Mutating a nanobody against a GIY-YIG domain protein

The surface this nanobody covered ran across a beta strand, parts of several helices and a loop near the target's C-terminus. The target was a bacterial GIY-YIG domain-containing protein, possibly a single domain of it. Every structure and every verdict on binding here came from computer modeling, not measurement.

Target sequence: MWHVYILKTKNGKLYTGITKDLTRRMRQHNSGNGGRFTRAFGFKKLLYSEIQPTRSHALKRESQIKTWPRNKKLTLVSKSPHPRKNS

Starting nanobody: QVQLVETGGGLVQPGGSLRLSCTASGFTLEWSQMNWVRQAPGKGLEWLSGIYPGGGSTYYADSVKGRFTISRDNAKNTLYLQMNSLQPDDTAVYFCARYGGFLALTPNIYWGQGTQVTVSS

This is the structural model for those sequences.
């Protein structure tokens, strides 16, 4: 099972990625070990995730989402299940 | 409250067809990742198909590709699984499942109670 996710950086940028282990990947991003993008801009929080059956499907979906304008990504985030908040 | 109710199961002969329905309440089905999963007697869960938000892309496990079709009716907030060319090894309890996002970085999945499909001559 693969995850496709969107996270937010500390300066408000959106990053799309894939992983087999969402918890470990978010911890890597939070500790500065998630790669160049989140090391440069800081990890703030996970905004969206979905499940894919294979790595190939996850890569195709990741590529699709990366082509979307920012407002389309945010619509997906706002209309889909979210990370827990203070409520 | 999130609820999922599967219907449409039953007894069917080999080669037959059934359409399963999953009626959702407490959320908007259109903007959720929805899946069909089955559990055959004495076996684990098998993912069959999914439909994605933001365009409605679909995917299928190899075991059902070409025979099963996932679809939804957003006005009725209902998910469907059209099953054709059924064989005895398709006998299982069929569940619809909603990926509800994550809680404390752990995936949260909501399940229906399931509907039995039996393929037997």
């Amino acid at each position: 099972m693969w995850h496709v996710y969107i996270l937010k950086t500390k300066n408000g940028k959106l990053y799309t990625g894939i992983t087999k282990d969402l918890t470990r990947r978010m911890r890597q991003h939070n500790s500065g070990n998630g790669g160049r993008f989140t090391r440069a801009f800081g990890f703030k929080k996970l905004l969206y995730s979905e499940i894919q059956p294979t790595r190939s499907h996850a890569l195709k979906r990741e590529s699709q989402i990366k082509t979307w304008p920012r407002n389309k990504k945010l619509t997906l985030v706002s209309k889909s299940p979210h990370p827990r908040k203070n409520s | 409250q999130v609820q999922l109710v599967e219907t449409g199961g039953g007894l069917v002969q080999p080669g037959g067809s059934l359409r399963l329905s999953c009626t959702a309440s407490g959320f908007t089905l259109e903007w959720s990742q929805m899946n069909w999963v089955r559990q055959a007697p004495g076996k684990g869960l098998e993912w069959l198909s999914g439909i994605y938000p933001g365009g409605g892309s679909t995917y299928y496990a190899d075991s059902v590709k070409g025979r099963f079709t996932i679809s939804r009716d957003n006005a009725k907030n209902t998910l469907y699984l059209q099953m054709n060319s059924l064989q005895p090894d398709d006998t299982a309890v069929y569940f619809c499942a909603r990926y509800g996002g994550f809680l404390a970085l752990t995936p949260n999945i909501y399940w229906g109670q399931g509907t039995q499909v039996t393929v037997s001559s």

Residues are numbered sequentially along each chain, not by an antibody scheme. Each candidate was made from the best design so far, the incumbent, and compared with it.

The first candidate carried P53E in CDR2. The binder's Pro53 had rested against the target's Leu76 and hydrogen-bonded to Arg61 through its backbone. What P53E did, in the prediction, was reduce binding, and it was dropped. No reliable bound structure emerged, though a charged glutamate was probably a poor neighbor for leucine.

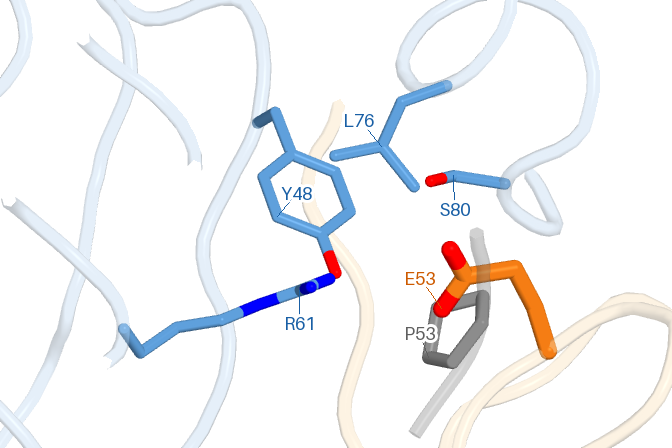
P53E beside target Tyr48, Arg61, Leu76 and Ser80, with the old side chain gray, the new one orange and the target's residues blue. Each close-up shows one of several predicted models, with close polar atoms joined by dashes; the discussion ignores those that don't recur across predictions.

Next came Y59W, also in CDR2, where tyrosine had touched the target's His57. The mutation was predicted to be favorable for binding, and this candidate became the incumbent. Trp59 kept His57 and reached the target's Pro53, suggesting that the broader ring covered this patch better. Elsewhere, the binder's Trp47 picked up target Met1 and Ile51, while its Trp31 lost Leu76.

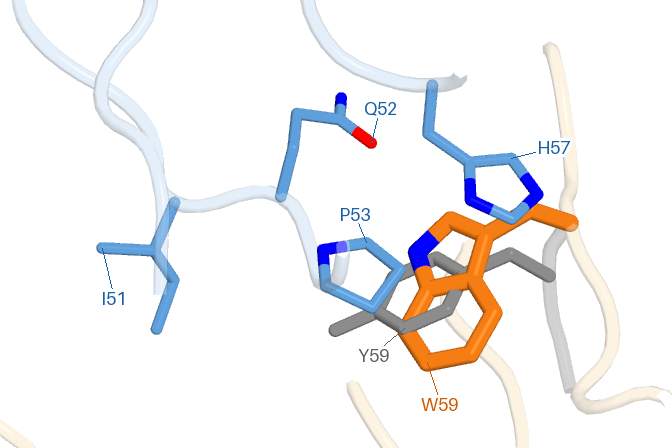
Y59W beside target Ile51, Gln52, Pro53 and His57.

W31Y changed a CDR1 tryptophan that lay against Thr75 and Lys79 on a target helix. Computed affinity stood below the incumbent's, so tryptophan stayed. Tyr31 touched Lys79 but not Thr75, and some CDR3 contacts shifted. The smaller ring may have spanned too little of the helix.

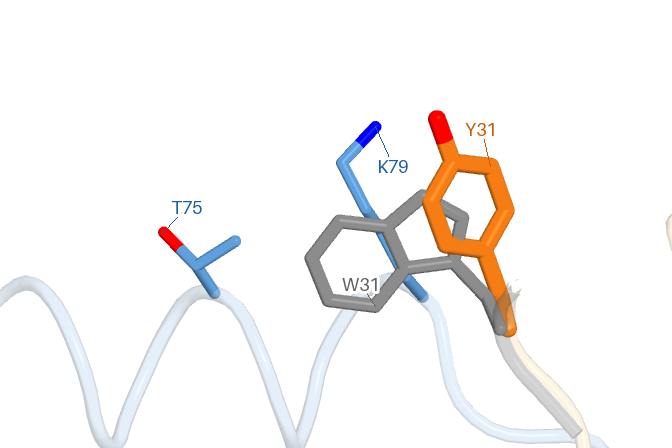
W31Y beside target Thr75 and Lys79.

G100L and L103V came together in CDR3. Gly100 had only grazed the target's Pro81, His82 and Pro83, while Leu103 leaned on Pro83 and Lys85. The binder bearing both was predicted to stick better than the incumbent and replaced it. Leu100 still just brushed the loop, and Val103 kept Pro83. The binder's Phe102 traded target Tyr48 and Ser49 for His3, Leu22 and Thr23, and its Leu105 lost Met26. That resettling of CDR3 may have helped, but neither mutation could be credited alone.

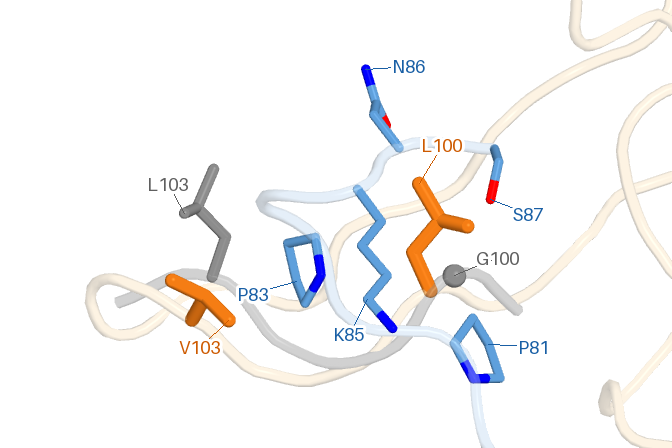
G100L and L103V beside target Pro81, Pro83, Lys85, Asn86 and Ser87.

L105G removed the side chain of a CDR3 leucine that touched the target's Thr23 and made a backbone hydrogen bond to it. Its modeled effect was to boost binding, and it was kept. Gly105 scarcely met Thr23, so the contacts did not explain the gain. Perhaps glycine eased strain in the loop.

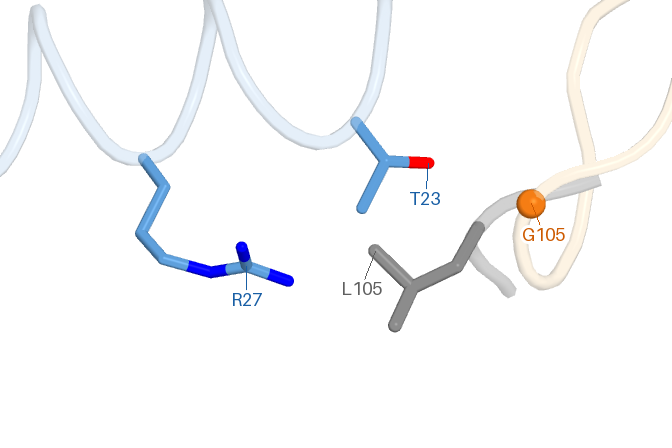
L105G beside target Thr23 and Arg27.

F102R replaced the CDR3 ring that sat against the target's His3, Leu22 and Thr23. It was computed to be strongly unfavorable for binding and was discarded. The model could not place the binder with confidence. A flexible, charged arginine likely made a poor substitute for phenylalanine on this partly nonpolar patch.

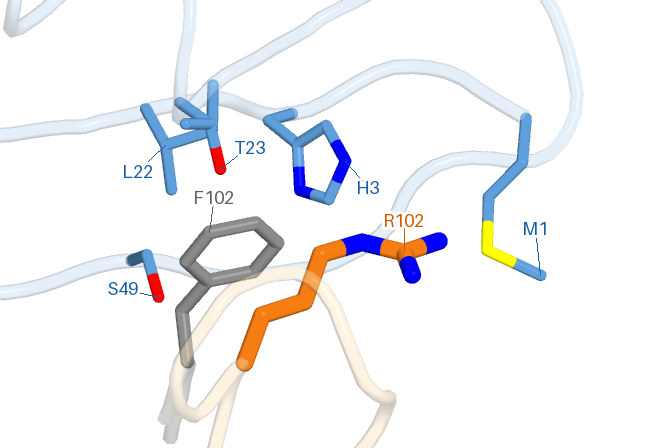
F102R laid onto the earlier design's pose, beside target Met1, His3, Leu22, Thr23 and Ser49.

L100Y altered the binder leucine that skimmed target Pro81, His82 and Pro83. Predicted affinity stood far below the incumbent's, and leucine remained. Tyr100 actually made firmer contact with Pro83, which left the drop unexplained. Its bulky ring may have suited the shape of CDR3 poorly.

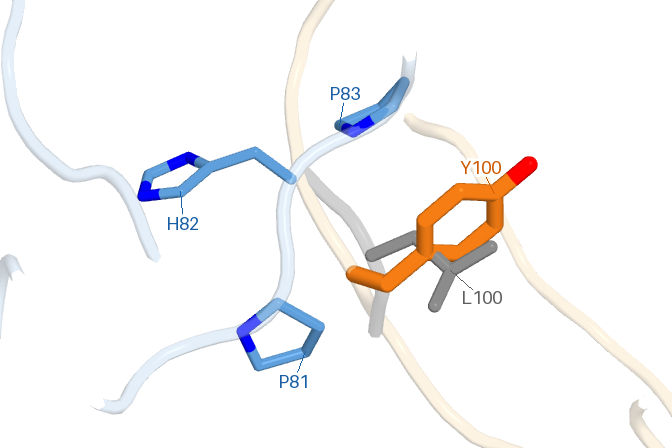
L100Y beside target Pro81, His82 and Pro83.

Y52I changed a CDR2 tyrosine that lay along the target strand, touching Glu50 and Gln52 and hydrogen-bonding to the backbone of Ile51. This binder was expected to stick far worse than the incumbent and was set aside. It had no dependable pose, plausibly because isoleucine offered neither the flat ring nor the hydroxyl.

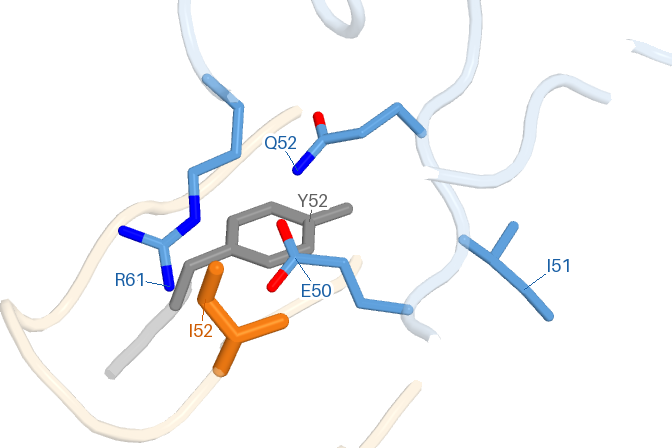
Y52I beside target Glu50, Ile51, Gln52 and Arg61.

Y52H put histidine in place of the same strand-contacting tyrosine. What it did was sharply reduce predicted binding, so Tyr52 stayed. Again the bound structure was uncertain. Histidine is aromatic and can form hydrogen bonds, but it was probably too short to reach where tyrosine's hydroxyl had.

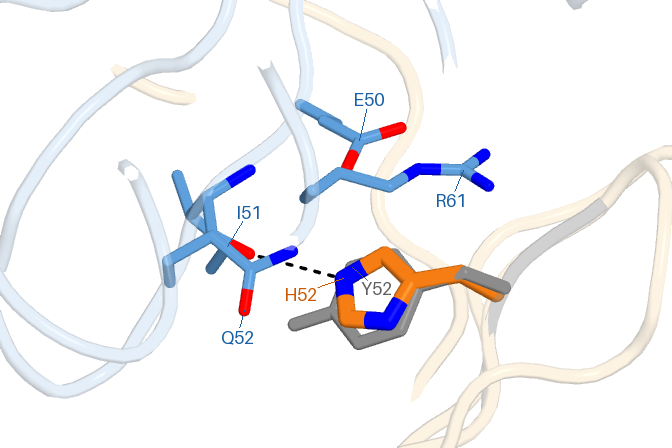
Y52H beside target Glu50, Ile51, Gln52 and Arg61.

R98W and Y99R changed neighbors in CDR3. Arg98 had touched the target's Pro81, while Tyr99 covered Ser49, Glu50 and Ile51 and hydrogen-bonded to Ser49. The pair was highly unfavorable for modeled binding, and neither was kept. No trustworthy complex resulted. Losing the tyrosine's hold on the strand was a plausible cause, though the two effects could not be separated.

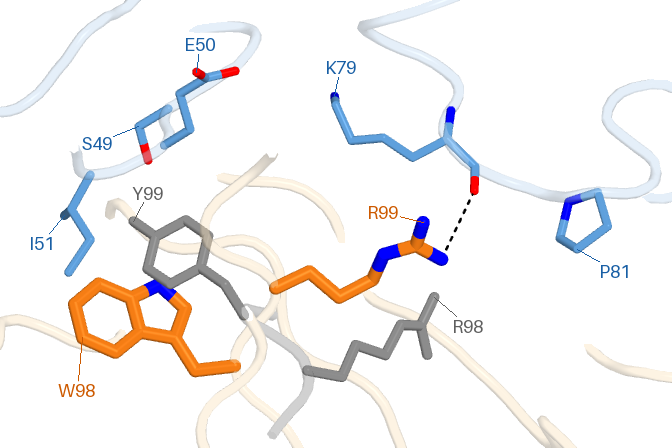
R98W and Y99R beside target Ser49, Glu50, Ile51, Lys79 and Pro81.

P53Q returned to the binder proline that met target Arg61 and Leu76. Expected affinity stood far below that of the incumbent, which kept its place. There was no reliable pose to inspect. Since glutamine is neutral, charge alone seemed insufficient to explain the trouble at this position, and proline's compact, rigid ring may have been what mattered.

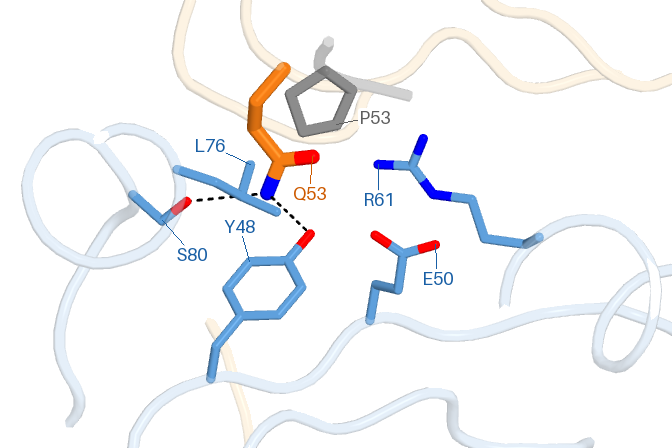
P53Q beside target Tyr48, Glu50, Arg61, Leu76 and Ser80.

W59Y and L100G restored two starting residues. Trp59 had covered the target's Pro53 and His57, and Leu100 had lightly brushed Pro81 through Pro83. The resulting binder was predicted to stick worse than the incumbent and was dropped. Tyr59 touched target His57, Lys60 and Arg61, while Gly100 grazed Pro81. The binder's Trp47 and Tyr52 gained contacts, but its Phe102 lost target Thr23 and its Val103 lost Pro83. Looser CDR3 packing, the smaller ring at 59, or both could have been responsible.

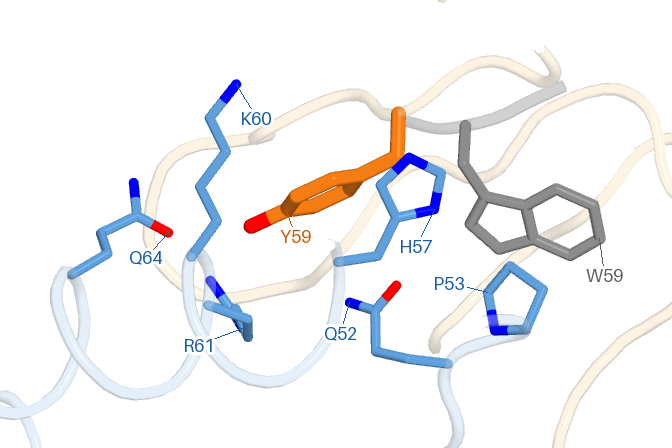
W59Y beside target Gln52, Pro53, His57, Lys60, Arg61 and Gln64.

Y99A changed only the CDR3 tyrosine lying over target Ser49, Glu50 and Ile51. Its effect was to cut computed binding steeply, and the incumbent held. The model found no convincing placement, presumably because a methyl group could replace neither the ring's packing nor the hydrogen bond to Ser49.

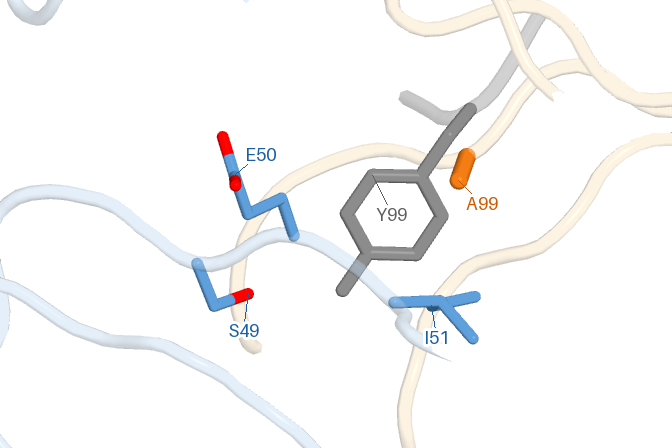
Y99A beside target Ser49, Glu50 and Ile51.

Y99N swapped that same tyrosine, the partner of target Ser49, for asparagine. It was predicted to be very unfavorable for binding, so Tyr99 remained. The pose was again unresolved. A polar group apparently was not enough without the reach and surface of the ring.

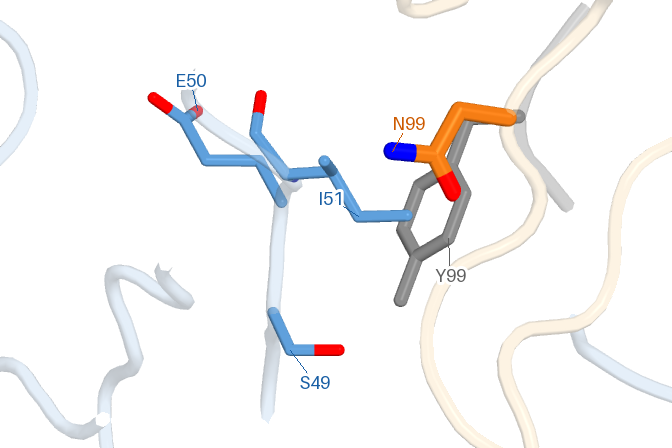
Y99N beside target Ser49, Glu50 and Ile51.

V103L and P107I were paired in CDR3, where Val103 had touched the target's Pro83 and Arg84, and Pro107 its Ile51. Modeled affinity stood above the incumbent's, and both were carried forward. Leu103 retained only Pro83, while Ile107 kept Ile51 and added target His3. The branched isoleucine may have filled that space better, but no candidate tested it alone.

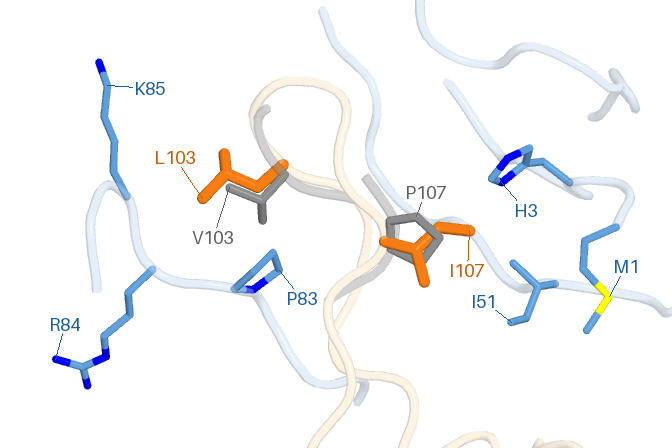
V103L and P107I beside target Met1, His3, Ile51, Pro83, Arg84 and Lys85.

P53W placed tryptophan where the binder's proline met target Arg61 and Leu76. This binder was computed to stick far worse than the incumbent and was not kept. Yet Trp53 preserved both contacts and added target Trp68, Lys72 and Thr75. The binder's Gly54 and Gly55 also gained backbone hydrogen bonds to target Gln64, though its Trp31 lost Leu76 and a backbone bond to Ser80. The contacts alone did not explain so large a drop. As with glutamate and glutamine, the cost may have come from losing proline's restraint on CDR2.

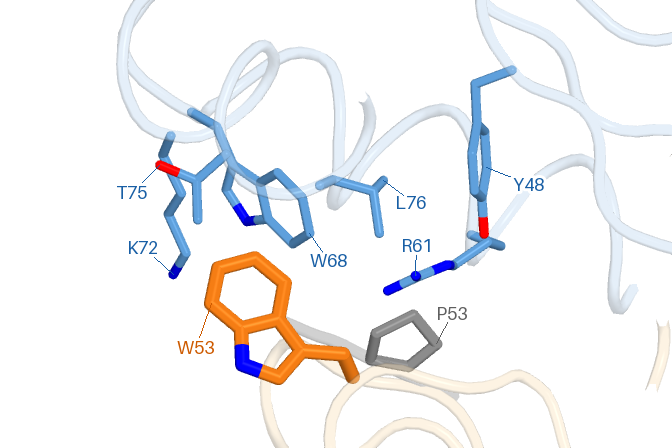
P53W beside target Tyr48, Arg61, Trp68, Lys72, Thr75 and Leu76.

The best design of the series was therefore the candidate that received V103L and P107I. It differed from the start by Y59W, G100L, L105G and P107I, with position 103 back at leucine. Its predicted binding was far better than the starting nanobody's, and its interface was modeled with confidence.

Final nanobody: QVQLVETGGGLVQPGGSLRLSCTASGFTLEWSQMNWVRQAPGKGLEWLSGIYPGGGSTWYADSVKGRFTISRDNAKNTLYLQMNSLQPDDTAVYFCARYLGFLAGTINIYWGQGTQVTVSS

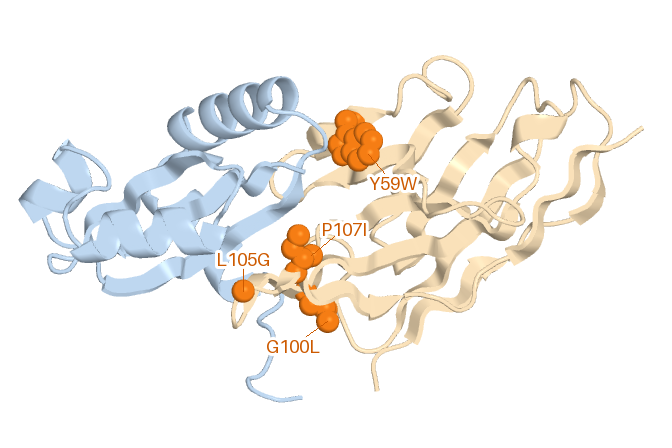
The whole final complex, with the target pale blue, the binder pale orange and side chains that differ from the start as orange spheres.

Taken together, the predictions favored a binder that held the target strand from Ser49 to Gln52 with Tyr52 and Tyr99, each supplying a ring and a hydrogen bond. Around them, they favored the binder's rigid Pro53 beside target Leu76, its broad Trp31 along the helix bearing Thr75 and Lys79, Trp59 over target Pro53 and His57, and a nonpolar Phe102 against His3, Leu22 and Thr23. In CDR3 they also preferred glycine at 105 and, on less direct evidence, aliphatic side chains at 100 and 107. They argued against shrinking either tyrosine or Trp31, replacing the CDR2 proline, or putting arginine at 102 or tyrosine at 100. At positions 53 and 100, a larger side chain touched more of the target and still lowered predicted binding.